An arginine in a tryptophan-rich loop marked one side of a site on an F5/8 type C domain-containing protein from the Bacteroidota/Chlorobiota group. A minibinder of 67 residues was modelled against this site and then mutated.

Target sequence: MAMIWELVRNWNMQNRWESRWIPFEFEEKNFGNKSFYNAVCIEFVWEDVSGTLNGKISFRVSNNQKTYRVLKEIDVNSENNRTNSYFLNIFYPSFQFFKVVYEPNGIANGRLSVGVLFK

Starting binder: QFLMSKTEYKIYKVIKKYVKKNPGASLKEILKEVGKKFPKEKPEKLSQEIQQYKQNPDMNPVVIKND

This is the structural model for those sequences.
Amino acid sequence: MAMIWELVRNWNMQNRWESRWIPFEFEEKNFGNKSFYNAVCIEFVWEDVSGTLNGKISFRVSNNQKTYRVLKEIDVNSENNRTNSYFLNIFYPSFQFFKVVYEPNGIANGRLSVGVLFK
Amino acid sequence: QFLMSKTEYKIYKVIKKYVKKNPGASLKEILKEVGKKFPKEKPEKLSQEIQQYKQNPDMNPVVIKND
């Protein structure tokens, strides 16, 4: 069963944003069922970006929520209010948790949205 | 639908209730009142949740049971 969830929508990219640690395997409140997914697709969308430098989005994984590894960093460039997107696919994740962190690093304008699809 | 932990959902509900009662409240005022109810939470996290709610007041949360 594929699940599409929002982590953040239209976030003001002048400000840092980070998710909490999100389990790759979780129970939904209503059913108490535990779900194991073969893949996780994270979609990063930024719109109307401007600024002097590139913002950074990091995708982090962890087994203990204390120490982590950065699996991917994405530069959000500021080329003339550019709108763009990036899809990250993680197949058969072997880590317990993930986190998304956005750092503005000189971004003057922009809207960030992050969604997650569990397959 | 917005994916939330149980703790994030509790924070969301307090923010929603306060903002509905006080629609003109500043971020600083909301943070002060919400902070009283969640003293163990970092102010930066609470500020982020307040800003997310104000930007998306019609959030439809989905809650993760396992933290």

Every structure here was computed, and every binding outcome was inferred from those structures rather than measured. Each candidate was compared with the baseline, the best design up to that point.

At the start, the binder's first residues paired with the backbone of target Glu6, with binder Phe2 and Leu3 lying along that strand. The binder's third helix crossed target Trp11 and Trp17, its Glu8 touched the target's loop arginine, Arg20, and its C-terminal segment ran past target Pro23 to Lys29.

The first candidate combined Glu33Met and Lys65Asp, and its predicted interaction with the target benefited. Binder Lys65, in the tail, had paired with the backbone of target Glu27. Asp65 instead touched target Pro23 and formed a salt bridge with target Arg20, while position 33, in the binder's second helix, made no lasting contact before or after. The new charge pair was a plausible cause, although neither mutation was tested alone. Both entered the baseline.

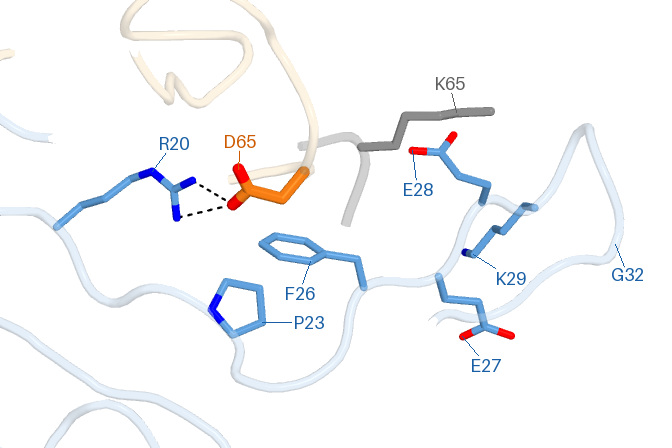
Lys65Asp near target Arg20, Pro23 and Glu27, with the old side chain gray, the new one orange and target residues blue. The close-ups each come from a single predicted structure, whose polar contacts are dashed; the discussion ignores those that don't recur across predictions.

With Ser5Gln and Glu8Trp, the binder was predicted to bind far worse. Ser5 in its first strand and Glu8 in its first helix had both rested against target Arg20, the glutamate forming a salt bridge. The larger side chains may have crowded the arginine, but the candidate could not be placed reliably on the target. It was discarded.

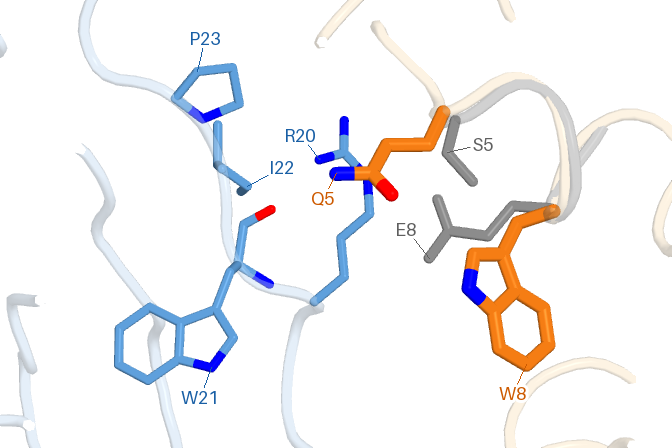
Ser5Gln and Glu8Trp, laid onto the earlier pose, beside target Arg20 to Pro23.

For Phe2Gln with Glu8Asn, predicted binding went down sharply. Binder Phe2 had spread its ring across target Glu6 to Arg9, a surface that glutamine would probably cover poorly, and Asn8 lacked the charge to pair with target Arg20. No dependable pose emerged to distinguish these effects, and the baseline stood.

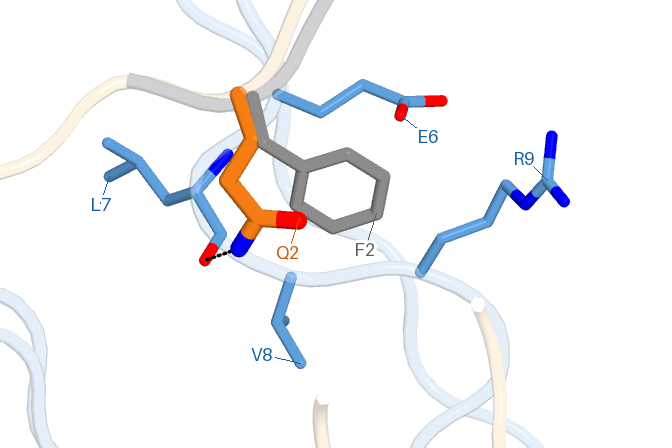
Phe2Gln beside target Glu6, Leu7, Val8 and Arg9.

Following Gln1Phe and Asn56Asp, the binder was expected to bind more weakly. Phe1 kept the backbone hydrogen bond to target Glu6. In the loop after the third helix, Asp56 exchanged packing and a bond to the backbone of target Arg9 for a salt bridge with it. Binder Glu41 also paired with target Arg20, but binder Lys45 brought a positive charge close to that same arginine. The added salt bridges evidently did not offset the other changes, and neither mutation was kept.

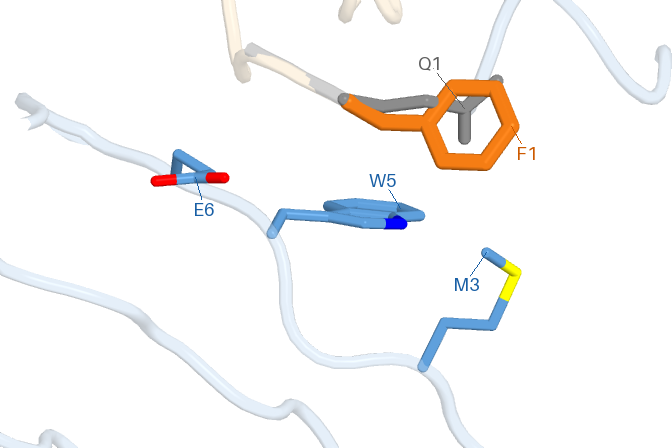
Gln1Phe beside target Met3, Trp5 and Glu6.

The Gln55Asp candidate, built from the same baseline, was the weaker binder in the prediction. Gln55, at the end of the third helix, had leaned on target Asn10, which the shorter aspartate apparently could not reach. Binder Glu41 and Lys45 again approached target Arg20. The glutamine was retained.

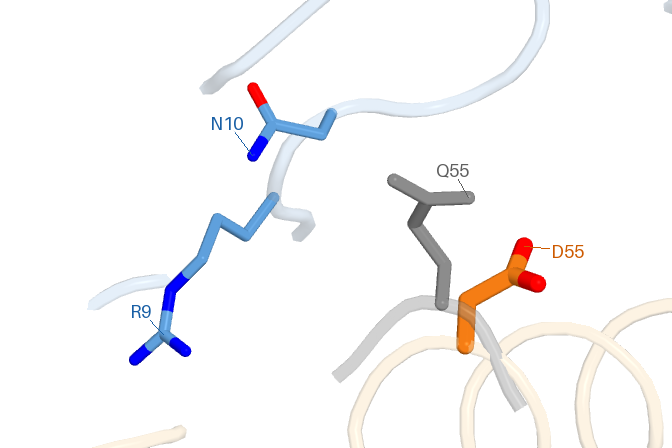
Gln55Asp beside target Arg9 and Asn10.

With Lys45Ile, the modelled interaction benefited greatly. The lysine, in the third helix, had held no steady contact, whereas isoleucine packed against target Glu18. Binder Glu41 and Glu49 both gained salt bridges to target Arg20. Removing a positive charge probably made this face of the binder more receptive to the arginine, while the compact hydrophobic side chain added packing. This candidate became the baseline.

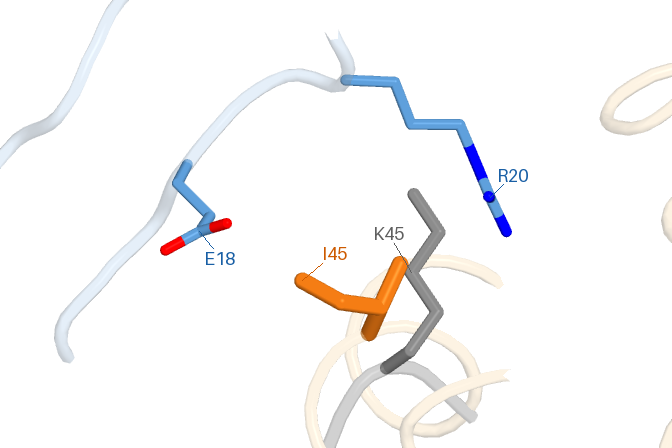
Lys45Ile beside target Glu18 and Arg20.

The Thr7Val candidate was predicted to bind about the same. Thr7, in the first helix, had made no consistent contact, and the similarly sized valine only grazed target Arg20. The mutation was not carried forward.

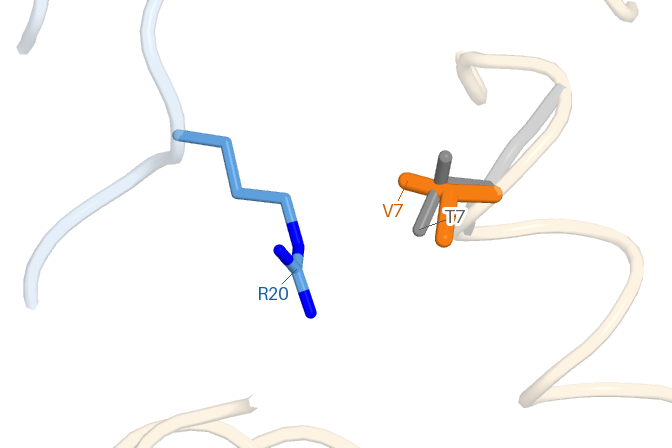
Thr7Val beside target Arg20.

For Glu8Tyr with Gln48Leu, computed binding fell steeply. Gln48, in the third helix, had lain against target Trp11 and Trp17 while hydrogen bonding to the backbone of target Glu18. A leucine side chain could not supply that bond, nor could tyrosine replace the charge of binder Glu8. With no trustworthy pose, either explanation remained tentative, and both mutations were dropped.

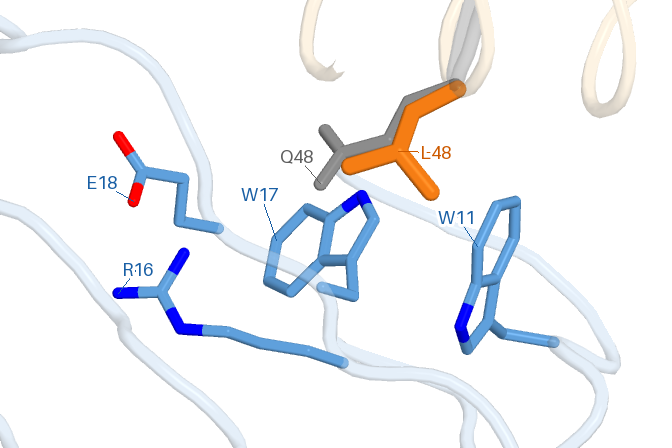
Gln48Leu, laid onto the earlier pose, among target Trp11, Arg16, Trp17 and Glu18.

Following Phe2Leu and Glu49Pro, the binder was predicted to bind much more weakly. Leu2 still reached target Glu6 and Leu7 but no longer covered Val8 and Arg9. Pro49 gave up the salt bridge to target Arg20 and, lacking a backbone amide hydrogen, may also have disturbed the third helix. Either mutation could have been costly, and the baseline was unchanged.

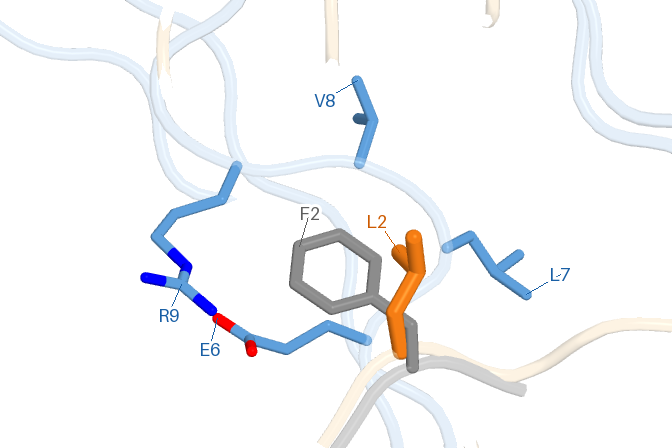
Phe2Leu along target Glu6 to Arg9.

Built from that baseline, the candidate with Phe2Tyr and Asn66Tyr was computed to be the weaker binder. Tyr2 kept most of the strand packing and hydrogen bonded to the backbone of target Arg9. In the tail, Tyr66 lay against target Ile22 and Pro23, while binder Ile64 lost its hold on that proline. Binder Gln52 also gained contacts, so the interface offered no clear explanation for the decline. The pair was set aside.

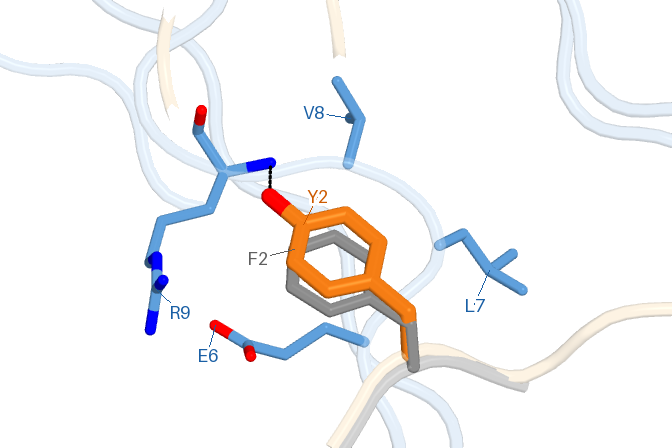
Phe2Tyr along target Glu6 to Arg9.

The predicted interaction between the target and the Gln52Gly candidate suffered. Gln52 had reached from the third helix to touch target Val8 and bond to the backbone of target Arg9, whereas glycine merely brushed target Trp11. The lost side chain, and perhaps glycine's poor helix propensity, could account for the result. Gln52 stayed.

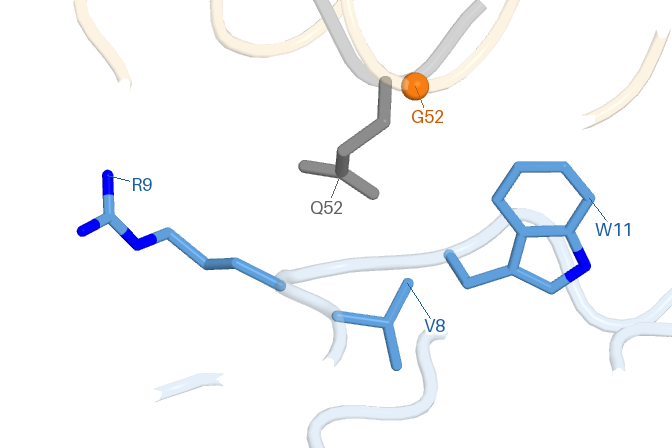
Gln52Gly beside target Val8, Arg9 and Trp11.

The Glu41Gln candidate was expected to bind worse. This loop mutation preserved size while removing charge, and the salt bridge to target Arg20 disappeared, as did the one from binder Glu49. The result suggested that the two glutamates held the arginine together, and Glu41 was kept.

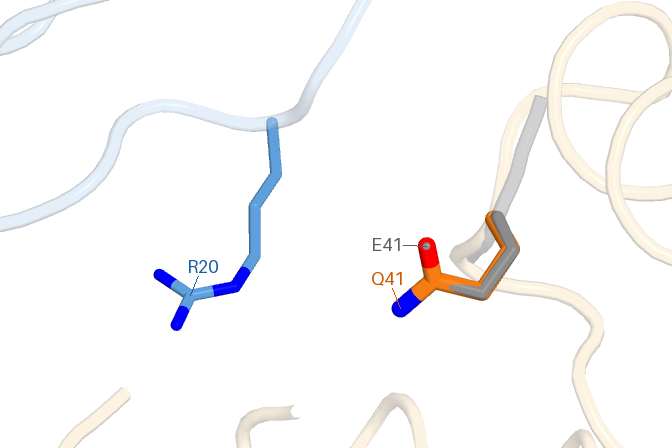
Glu41Gln beside target Arg20.

For Gln1Pro, predicted binding stayed level. Proline preserved the backbone hydrogen bond with target Glu6 and added a contact with target Met3, to no evident benefit. This terminal position seemed to act mainly through its backbone. The mutation was not adopted.

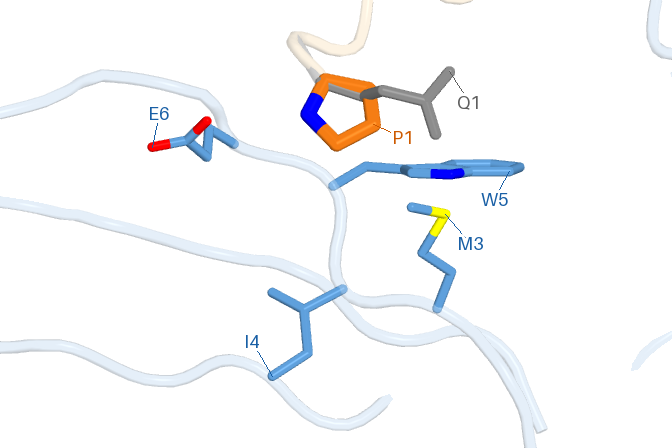
Gln1Pro beside target Met3 to Glu6.

Following Gln1Arg and Ser5Leu, the binder was predicted to bind more strongly. Arg1 made the same backbone bond to target Glu6 as before. Ser5 had no stable contact in this baseline, but Leu5 settled against target Arg20, whose long side chain offers nonpolar surface as well as charge. Binder Glu8 meanwhile lost its salt bridge to that arginine. The new packing was a possible explanation, though the mutations were not separated. Both joined the baseline.

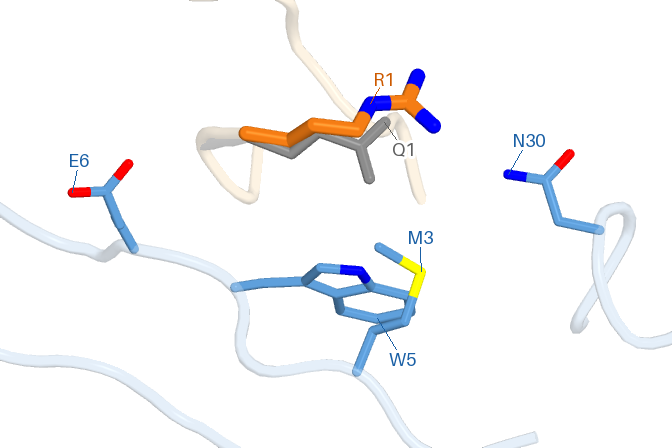
Gln1Arg near target Met3, Trp5, Glu6 and Asn30.

With Glu8Tyr and Ile45Tyr, the modelled interaction suffered severely. Binder Glu8 had touched target Arg20, and binder Ile45 target Glu18. Tyr8 now also reached target Trp5, and Tyr45 hydrogen bonded to target Glu18 and Lys99, but these contacts belonged to a different pose. The original arrangement may have lacked room for one or both rings. The candidate was rejected.

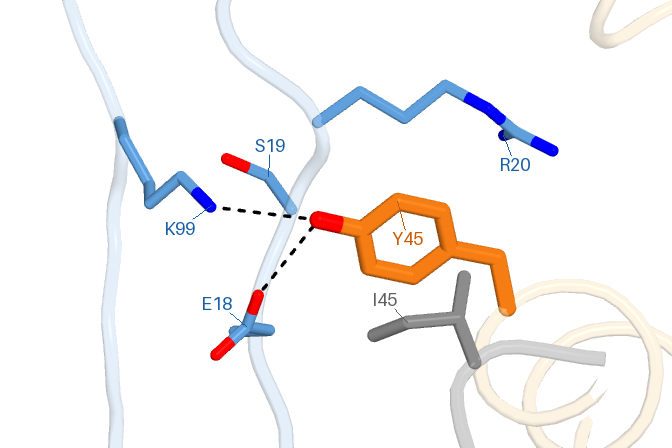
Ile45Tyr among target Glu18, Ser19, Arg20 and Lys99.

The candidate carrying Leu3Asn and Asp65Tyr was predicted to bind far worse. Leu3 had packed against target Trp5 and Leu7 and paired with the backbone of target Glu6, whereas Asn3 held no lasting contact in the altered pose that resulted. Asp65, which by now sat near the like charge of target Glu27, gave way to a tyrosine touching target Ile4. Losing a hydrophobic anchor may have released the binder's first strand, although the tail mutation could have contributed. Neither was retained.

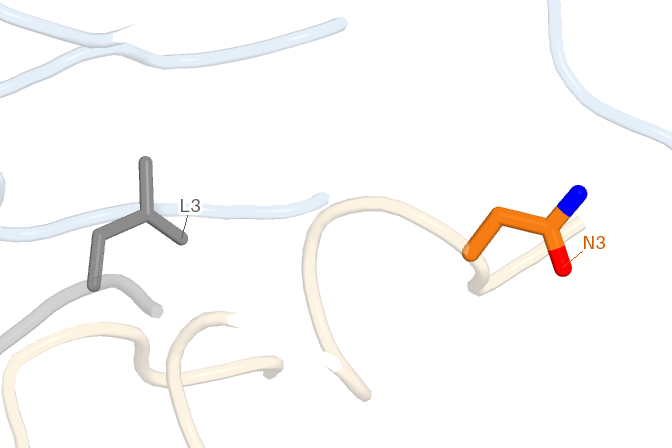
Leu3Asn, with the old binder laid onto the new pose and no target residue near enough to be drawn.

The candidate with Gln48Glu and Glu49Arg, built from the same baseline, was much the weaker binder in the prediction. Position 48 lost its contacts with target Trp11, Trp17 and Glu18, position 49 lost its salt bridge to target Arg20, and the pose shifted. Repulsion was a reasonable inference, since the mutations put an acid near the target's glutamate and a base near its arginine. The baseline stood.

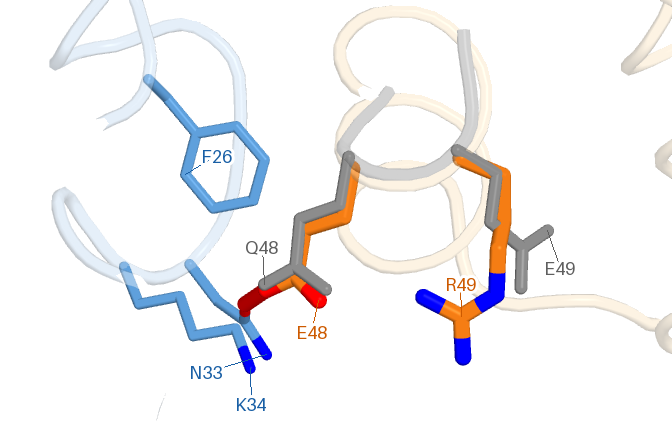
Gln48Glu and Glu49Arg, with the old binder laid onto the new pose and target Phe26, Asn33 and Lys34 drawn.

The best design overall therefore carried Gln1Arg, Ser5Leu, Glu33Met, Lys45Ile and Lys65Asp. It was predicted to bind far better than the starting binder, with a confidently modelled interface.

Final binder: RFLMLKTEYKIYKVIKKYVKKNPGASLKEILKMVGKKFPKEKPEILSQEIQQYKQNPDMNPVVIDND

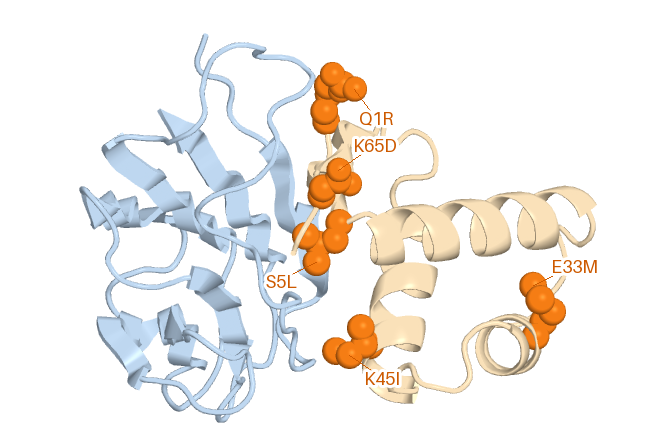
The final complex, with the target pale blue, the binder pale orange and the side chains that differ from the start as orange spheres.

Along the target strand from Trp5 to Arg9, the predictions favored backbone pairing supported by a broad ring at binder position 2 and a hydrophobic side chain at position 3, as in Phe2 and Leu3. On the binder's third helix they favored glutamines at 48 and 52, which could both pack and hydrogen bond to the target backbone, and glutamine over aspartate at 55. Around target Arg20 they favored acids at binder positions 41 and 49, with aliphatic side chains at 45 and possibly 5. Binder positions 1 and 7 tolerated some change.

The clearest things to avoid were a positive charge at binder position 45, loss of the acid at 41, and shortened side chains at 52 or 55. Every candidate that replaced binder Phe2, Leu3, Glu8, Gln48 or Glu49 was also predicted to bind worse, but each carried two mutations, so the case for preserving any one of these residues was less direct.